# Substitutions in a minibinder against a bacterial heme-binding protein

The target was a bacterial heme-binding protein.

Target sequence: MGLSLTDAQNVVAHAHAKAAELGVRVTVAVVDEGSLLIALGRMDGAPPVSPQIAESKAVGAAMWHRDGAALAEVAKDRPGLFSVADRLVRMPIVPGLGSALIKMDGRVLGAVGVSGAKPEQDLECAEAGLASLQGQHS

Starting minibinder: DVDAEILDQEELIDEDGDKYLHLVFRVGDKRVIADVPIDPDDVPEPIEVFLLVLGGDNYALAFEYGKNENLVFVNLRTGAVSVLVVKK

Here is the predicted structure of the unmutated complex.
């Protein structure tokens, strides 16, 4: 079972709702298991670079099968390997907080990436988006 | 969902006297064999392999060994394998 457009739009909407609750403006991107973009939503007033970075965070998580924190550790510990691998995908990969894998029953369906606020707040928004999918496949 | 692990790792010498790393990986339900050129001065070391999703049926197994970063491209549908070695 793959991630539908409806599911991706729900993730975006719930991440946006968390951003509003936190008083921040972000872009949220959702990619599928092959790192192809399904949905992206930029809140009014989110920083101009945030669409690019949000998508980069989502692509990186899907590519490496690692959330942003774990990916940051790879980039730190193996910068040469990270740099070489970075050239194989469609966009530069930004490591760091603000992404999460979308999993169902241990299977990676895709990833969400968030940019525009502090790294921890980006992650809170990503996690709120993921929560929108609980119970839809139970 | 596809994962990868190293099943076997052996340094060998080809008929021209050049060292190479003979690797056997499990990638999902397939075995992948890659022969990777290595520097004659490289010391045997454990490998941590990363499986990278490049899209569709294309994957890369990425790892460091000795003086090199290595990418082993794998097409799981066709079984095609190719190797790129990048010196650090």
């Amino acid at each position: 079972m793959g991630l539908s457009l409806t599911d991706a739009q729900n993730v975006v909407a719930h991440a946006h709702a968390k951003a509003a609750e936190l008083g921040v403006r972000v872009t949220v991107a959702v990619v599928d298991e092959g790192s192809l973009l399904i949905a992206l939503g930029r809140m009014d007033g989110a920083p101009p670079v945030s669409p690019q970075i949000a998508e980069s965070k989502a692509v990186g998580a899907a590519m490496w099968h690692r959330d942003g924190a774990a990916l940051a550790e790879v980039a730190k510990d193996r910068p040469g390997l990270f740099s070489v691998a970075d050239r194989l995908v469609r966009m530069p990969i930004v490591p760091g907080l603000g992404s999460a894998l979308i999993k169902m029953d241990g299977r990676v369906l895709g990833a969400v990436g968030v940019s525009g606020a502090k790294p921890e707040q980006d992650l809170e928004c990503a996690e709120a988006g993921l929560a929108s999918l609980q119970g839809q496949h139970s | 969902d596809v994962d990868a692990e190293i099943l076997d790792q052996e340094e060998l010498i080809d008929e021209d006297g050049d060292k190479y790393l003979h690797l056997v990986f499990r990638v999902g339900d397939k075995r992948v064999i890659a022969d990777v050129p290595i520097d004659p001065d490289d010391v045997p070391e454990p490998i941590e392999v990363f499986l990278l999703v490049l899209g569709g049926d294309n994957y890369a197994l990425a790892f460091e060994y000795g003086k090199n970063e290595n990418l082993v491209f794998v097409n799981l549908r066709t079984g095609a394998v190719s190797v790129l070695v990048v010196k650090k």

All structures were predicted, and every binding outcome was computed from them rather than measured.

## p.Glu69Tyr

Incorporating p.Glu69Tyr greatly boosted predicted affinity. On strand 6 of the binder, Glu69 had rested against the target's helical residues Gly80 and Leu81. Tyrosine kept those contacts and also reached the target's Val84. A broad aromatic ring probably suited this nonpolar patch better than a charged carboxylate. Elsewhere, the binder's Asp1 gained a hydrogen bond to the backbone of target Val108. This variant became the current lead.

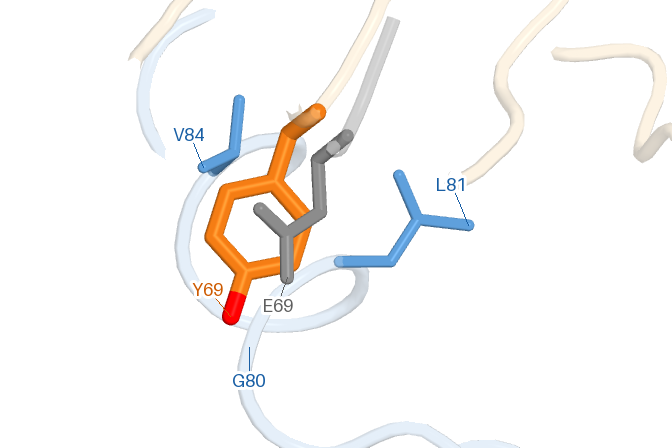
The p.Glu69Tyr site beside target Gly80, Leu81 and Val84, with the old side chain gray, the new one orange and target residues blue. The close-ups each come from a single predicted structure, whose polar contacts are dashed; the text follows the consensus of the predictions, so the two can differ.

## p.Asp1Ser, p.Glu15Asp and p.Tyr69Asp

In our computational screen, p.Asp1Ser, p.Glu15Asp and p.Tyr69Asp together were predicted to weaken binding sharply. Short, charged Asp69 held none of the tyrosine's contacts, while Ser1 lost the hydrogen bond and only grazed target Gly106. Binder position 15 stayed off the interface. Uncovering the nonpolar patch was a plausible cause, though not an isolated one. The current lead stood.

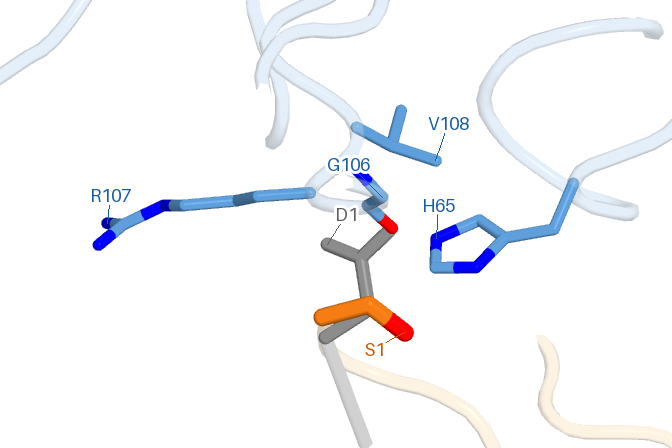
The p.Asp1Ser site with target Gly106, Arg107 and Val108.

## p.Glu48Ser, p.Val53Ile and p.Phe73Trp

With p.Glu48Ser, p.Val53Ile and p.Phe73Trp, modelled affinity fell steeply, and the variant was dropped. The binder's loop residue Glu48 had formed a salt bridge with target Arg78, which neutral serine could not replace. On strand 4, Ile53 retained the backbone hydrogen bond to target Met63 but lost the packing against it. On strand 6, Trp73, although larger than phenylalanine, lost contact with target Leu88.

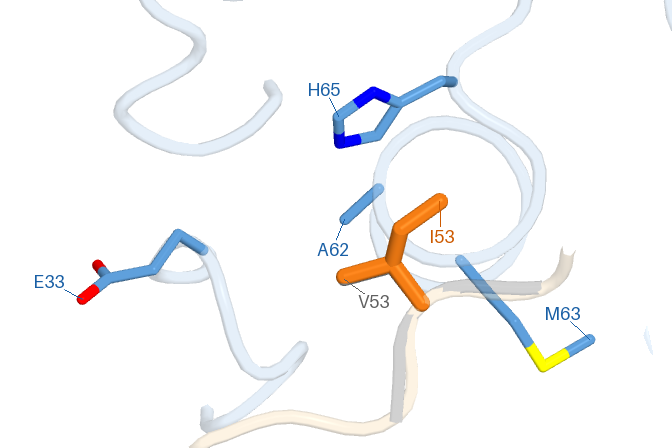
The p.Val53Ile site with target Met63 and His65.

## p.Ala4Val, p.Leu12Gly, p.Ile33Val and p.Leu84Gln

The variant carrying p.Ala4Val, p.Leu12Gly, p.Ile33Val and p.Leu84Gln was annotated as affinity-enhancing in the predictions. These binder positions, on strands 1, 3 and 7, had no persistent contact with the target before or after, so contacts did not explain the gain. All four substitutions passed into the current lead.

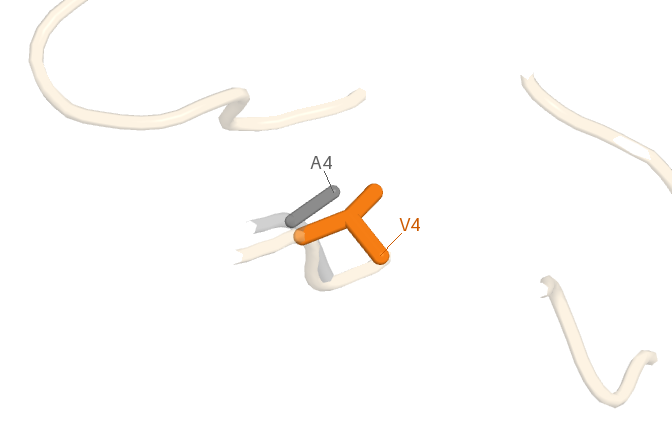
The p.Ala4Val site, with no target residue near enough to draw.

## p.Asp1Tyr, p.Phe50Asp, p.Leu52Asn and p.Val53Trp

Incorporating p.Asp1Tyr, p.Phe50Asp, p.Leu52Asn and p.Val53Trp severely reduced predicted affinity, and the binder could no longer be placed reliably. In the current lead, which was retained, Phe50 on strand 4 nestled among the target's Trp64, Arg66, Val74, Arg78 and Leu81, while Leu52 lay against target Met63 and Trp64. Small polar replacements probably served this largely hydrophobic surface poorly, though the bulky residues at positions 1 and 53 may also have contributed.

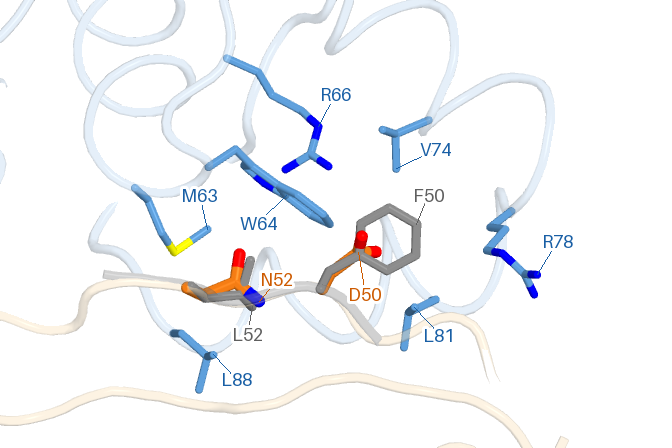
The p.Phe50Asp and p.Leu52Asn sites, overlaid on the earlier pose, with target Met63, Trp64, Val74, Arg78 and Leu81.

## p.Leu51Ile, p.Glu64Ile, p.Tyr69Phe and p.Phe73Met

The combination of p.Leu51Ile, p.Glu64Ile, p.Tyr69Phe and p.Phe73Met was predicted to weaken binding greatly, leaving no trustworthy pose. Isoleucine removed the charge with which the binder's Glu64, on strand 5, had paired with target Arg78. The other substitutions were chemically milder, and binder Leu51 had only brushed the target, but none could be judged separately. Nothing was carried forward.

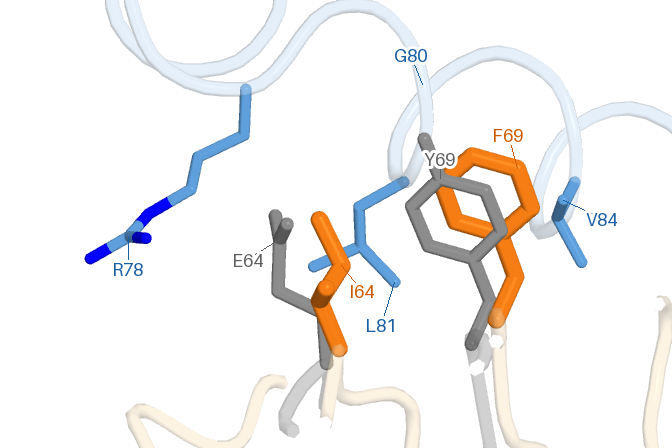
The p.Tyr69Phe and p.Glu64Ile sites with target Arg78, Gly80, Leu81 and Val84.

## p.Leu51Val, p.Val53Gln, p.Leu54Trp and p.Leu71Lys

With p.Leu51Val, p.Val53Gln, p.Leu54Trp and p.Leu71Lys, computed affinity fell far below that of the current lead, which stayed in place. The binder's Leu54 had touched target Met63 and Leu88, and its Leu71 had touched target Val84 and Leu88. Tryptophan may have crowded this surface, and lysine brought charge to it, but no dependable pose emerged to check either idea.

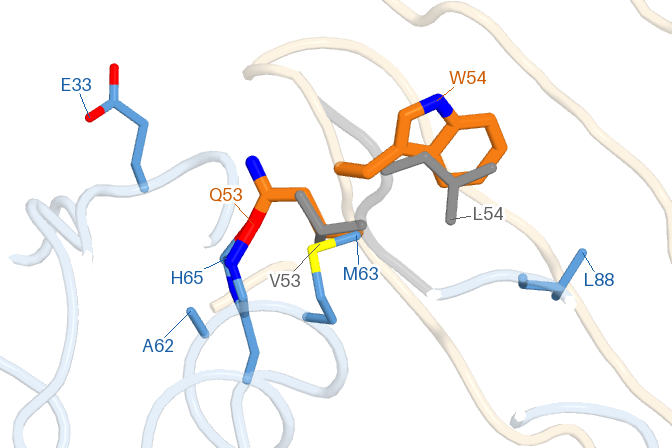
The p.Leu54Trp and p.Val53Gln sites with target Met63, His65 and Leu88.

## p.Asp1Gly, p.Tyr69Asp and p.Val86Glu

The variant with p.Asp1Gly, p.Tyr69Asp and p.Val86Glu was annotated as strongly affinity-lowering in the predictions and was discarded. Asp69 again made no lasting contact, and Gly1 merely skimmed the target loop around Arg107. On strand 7, the binder's Val86 had packed against target Val84, whereas glutamate met target Gly80 instead. Two new carboxylates beside a nonpolar patch were probably unfavorable.

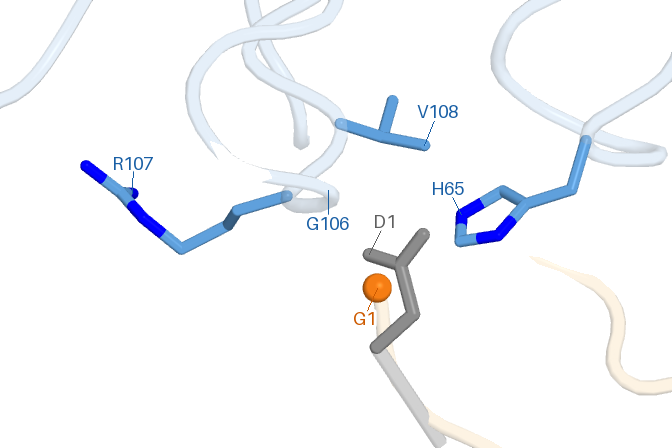
The p.Asp1Gly site with target Gly106, Arg107 and Val108.

## p.Glu48Leu, p.Leu52Val and p.Ala62Leu

Incorporating p.Glu48Leu, p.Leu52Val and p.Ala62Leu markedly reduced expected affinity and left the binder's placement uncertain. Leu48 could not form a salt bridge with target Arg78, and Val52 had less reach toward target Met63 and Trp64. On strand 5, the binder's Ala62 had already touched target Leu81, so leucine may have lacked room. The current lead was kept.

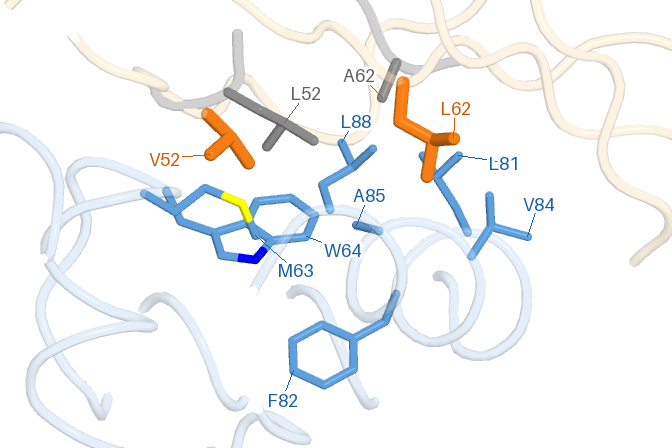
The p.Leu52Val and p.Ala62Leu sites, overlaid on the earlier pose, with target Met63, Trp64 and Leu81.

## p.Glu48Ala, p.Leu54Ile, p.Glu64Lys and p.Leu71Arg

In our screen, p.Glu48Ala, p.Leu54Ile, p.Glu64Lys and p.Leu71Arg were predicted to weaken binding drastically, with no credible pose. Both acidic partners of target Arg78 were gone, and Lys64 might have repelled it. Positions 54 and 71, which had flanked target Leu88, changed in shape and charge respectively. The variant was set aside.

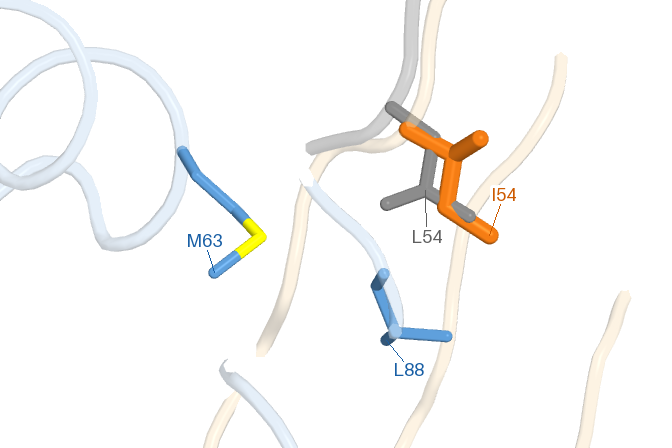
The p.Leu54Ile site, overlaid on the earlier pose, with target Met63 and Leu88.

## p.Asp1Leu, p.Lys67Asn and p.Phe73Met

With p.Asp1Leu, p.Lys67Asn and p.Phe73Met, predicted affinity rose, and this variant became the current lead. Leu1 gave up the hydrogen bond to target Val108 and only grazed Gly106, so that bond appeared dispensable. The binder's loop position 67 remained off the interface. Met73 touched target Leu88 as phenylalanine had. Its flexible side chain may have fitted better, but the contacts offered no clear explanation.

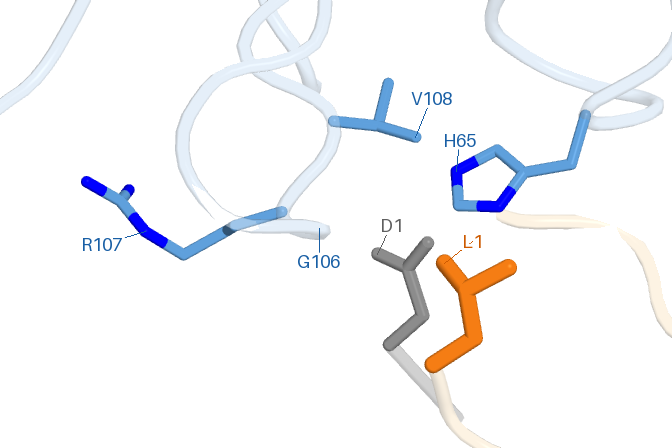
The p.Asp1Leu site with target Gly106, Arg107 and Val108.

## p.Ile6Leu, p.Asp8Ser and p.Met73Phe

The variant combining p.Ile6Leu, p.Asp8Ser and p.Met73Phe was annotated as sharply affinity-lowering in the predictions and was not kept. The restored Phe73 still met target Leu88, while binder Val86 lost a contact with target Arg87. This hinted at a preference for methionine, although the two strand 1 substitutions, neither touching the target, could have acted through the binder's fold.

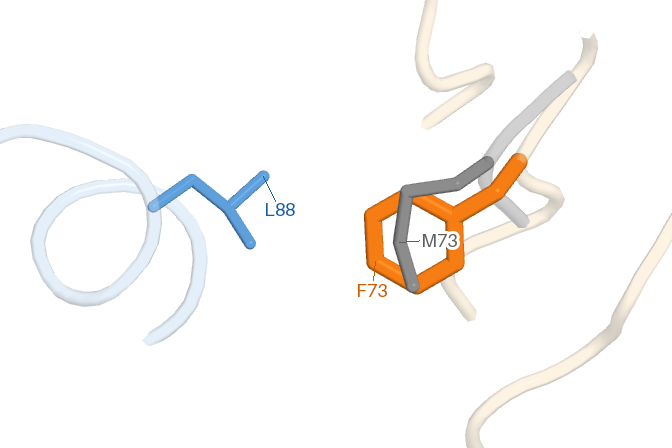
The p.Met73Phe site with target Leu88.

## p.Leu1Asn, p.Phe50Glu and p.Ala62Tyr

Incorporating p.Leu1Asn, p.Phe50Glu and p.Ala62Tyr heavily reduced modelled affinity, and no convincing pose remained. Despite the target's nearby arginines, glutamate was probably a poor replacement for a ring lying against target Trp64, Val74 and Leu81. Tyr62 also added bulk where alanine had sufficed. The current lead was unchanged.

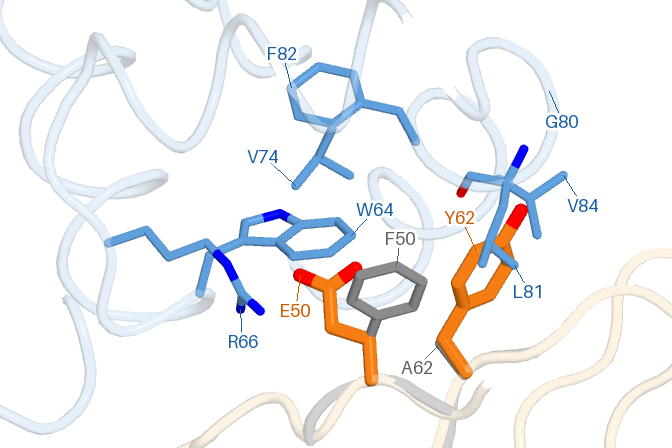
The p.Phe50Glu and p.Ala62Tyr sites, overlaid on the earlier pose, with target Trp64, Arg66, Val74 and Leu81.

## p.Tyr69Met

In our computational screen, p.Tyr69Met was predicted to weaken binding, so tyrosine stayed. Methionine still reached target Gly80, Leu81 and Val84, but binder Leu52 lost target Met63 and binder Val86 lost target Arg87. This single substitution suggested that hydrophobicity alone was not enough, and that tyrosine's flat, rigid ring covered the patch better.

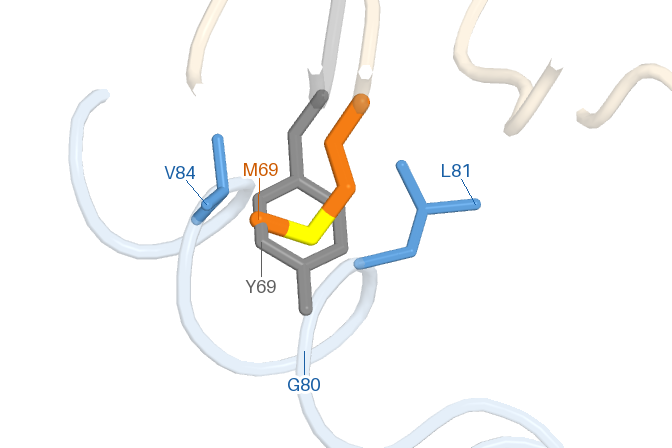
The p.Tyr69Met site with target Gly80, Leu81 and Val84.

## p.Gly28Phe, p.Glu64Ala and p.Val86Glu

With p.Gly28Phe, p.Glu64Ala and p.Val86Glu, computed affinity dropped steeply. Binder Glu86 gained a salt bridge with target Arg87 and still touched Val84, but Ala64 lost the bridge to target Arg78. Phe28, in a binder loop, made no stable target contact. The new ion pair evidently did not offset the other changes, and the current lead held.

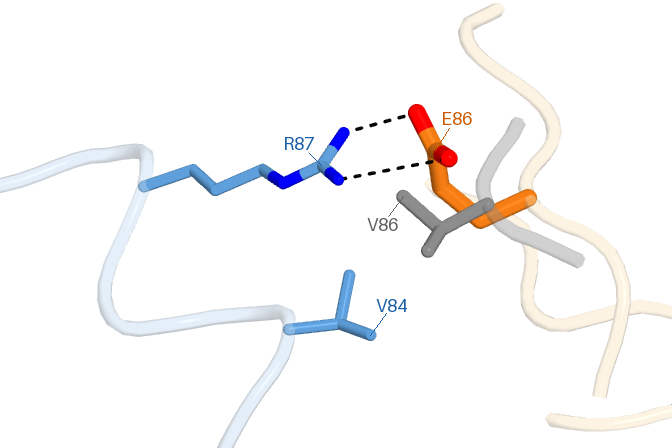
The p.Val86Glu site with target Val84 and Arg87.

## p.Val53Tyr, p.Leu54Thr and p.Glu64Asn

The variant with p.Val53Tyr, p.Leu54Thr and p.Glu64Asn was annotated as strongly affinity-lowering in the predictions and was rejected. Tyr53 preserved the backbone hydrogen bond and packed against target Met63 and His65. However, the smaller Thr54 kept target Leu88 but lost Met63, and neutral Asn64 only brushed target Arg78. Those losses may have outweighed any benefit from the ring.

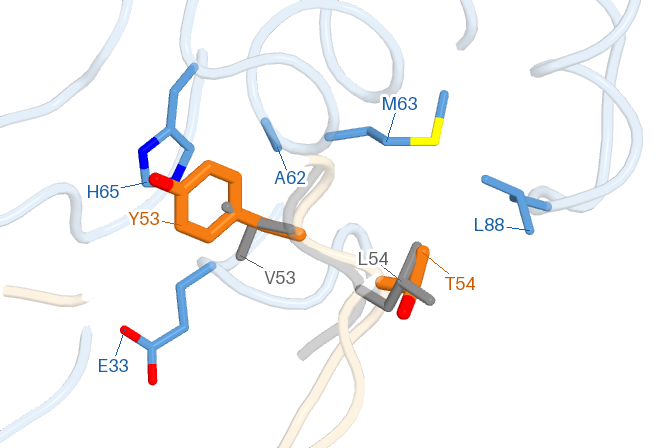
The p.Val53Tyr and p.Leu54Thr sites with target Met63, His65 and Leu88.

## The final design

The best design came from the p.Asp1Leu, p.Lys67Asn and p.Phe73Met variant, which also carried p.Ala4Val, p.Leu12Gly, p.Ile33Val, p.Glu69Tyr and p.Leu84Gln. It had a confidently modelled interface and was predicted to bind far better than the starting minibinder.

Final sequence: LVDVEILDQEEGIDEDGDKYLHLVFRVGDKRVVADVPIDPDDVPEPIEVFLLVLGGDNYALAFEYGNNYNLVMVNLRTGAVSVQVVKK

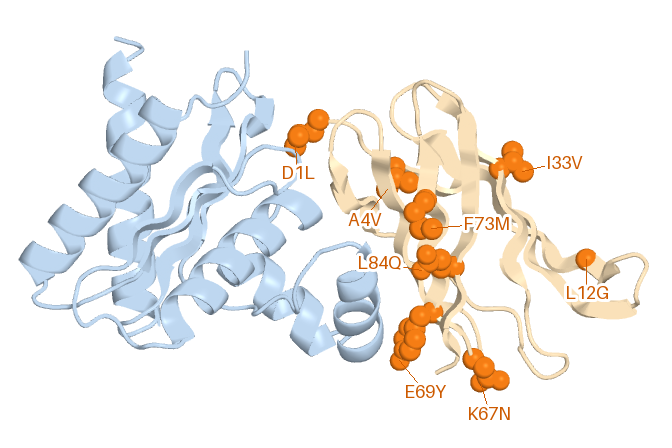
The final complex, with the target pale blue, the binder pale orange and side chains that differ from the start as orange spheres.

## What this target wants from a binder

The predictions favored a mostly hydrophobic binder sheet laid against the target's helices. Tyrosine at binder position 69, covering target Gly80, Leu81 and Val84, had the most direct support, outperforming both glutamate and methionine in single substitutions.

The remaining preferences were inferred from combined substitutions. The favored binder kept aromatic Phe50 against target Trp64, Val74 and Leu81, and Leu52 against Met63 and Trp64. Its Leu54, Leu71 and Met73 surrounded target Leu88, with nonpolar Val86 beside target Val84 and small Ala62 against target Leu81. Binder Val53 supplied a backbone hydrogen bond to target Met63, while acidic Glu48 and Glu64 both paired with target Arg78.

The predictions disfavored variants that removed either of those glutamates, put charge at binder positions 50, 69, 71 or 86, shortened Leu52 or Leu54, or added bulk at positions 53, 54, 62 or 73.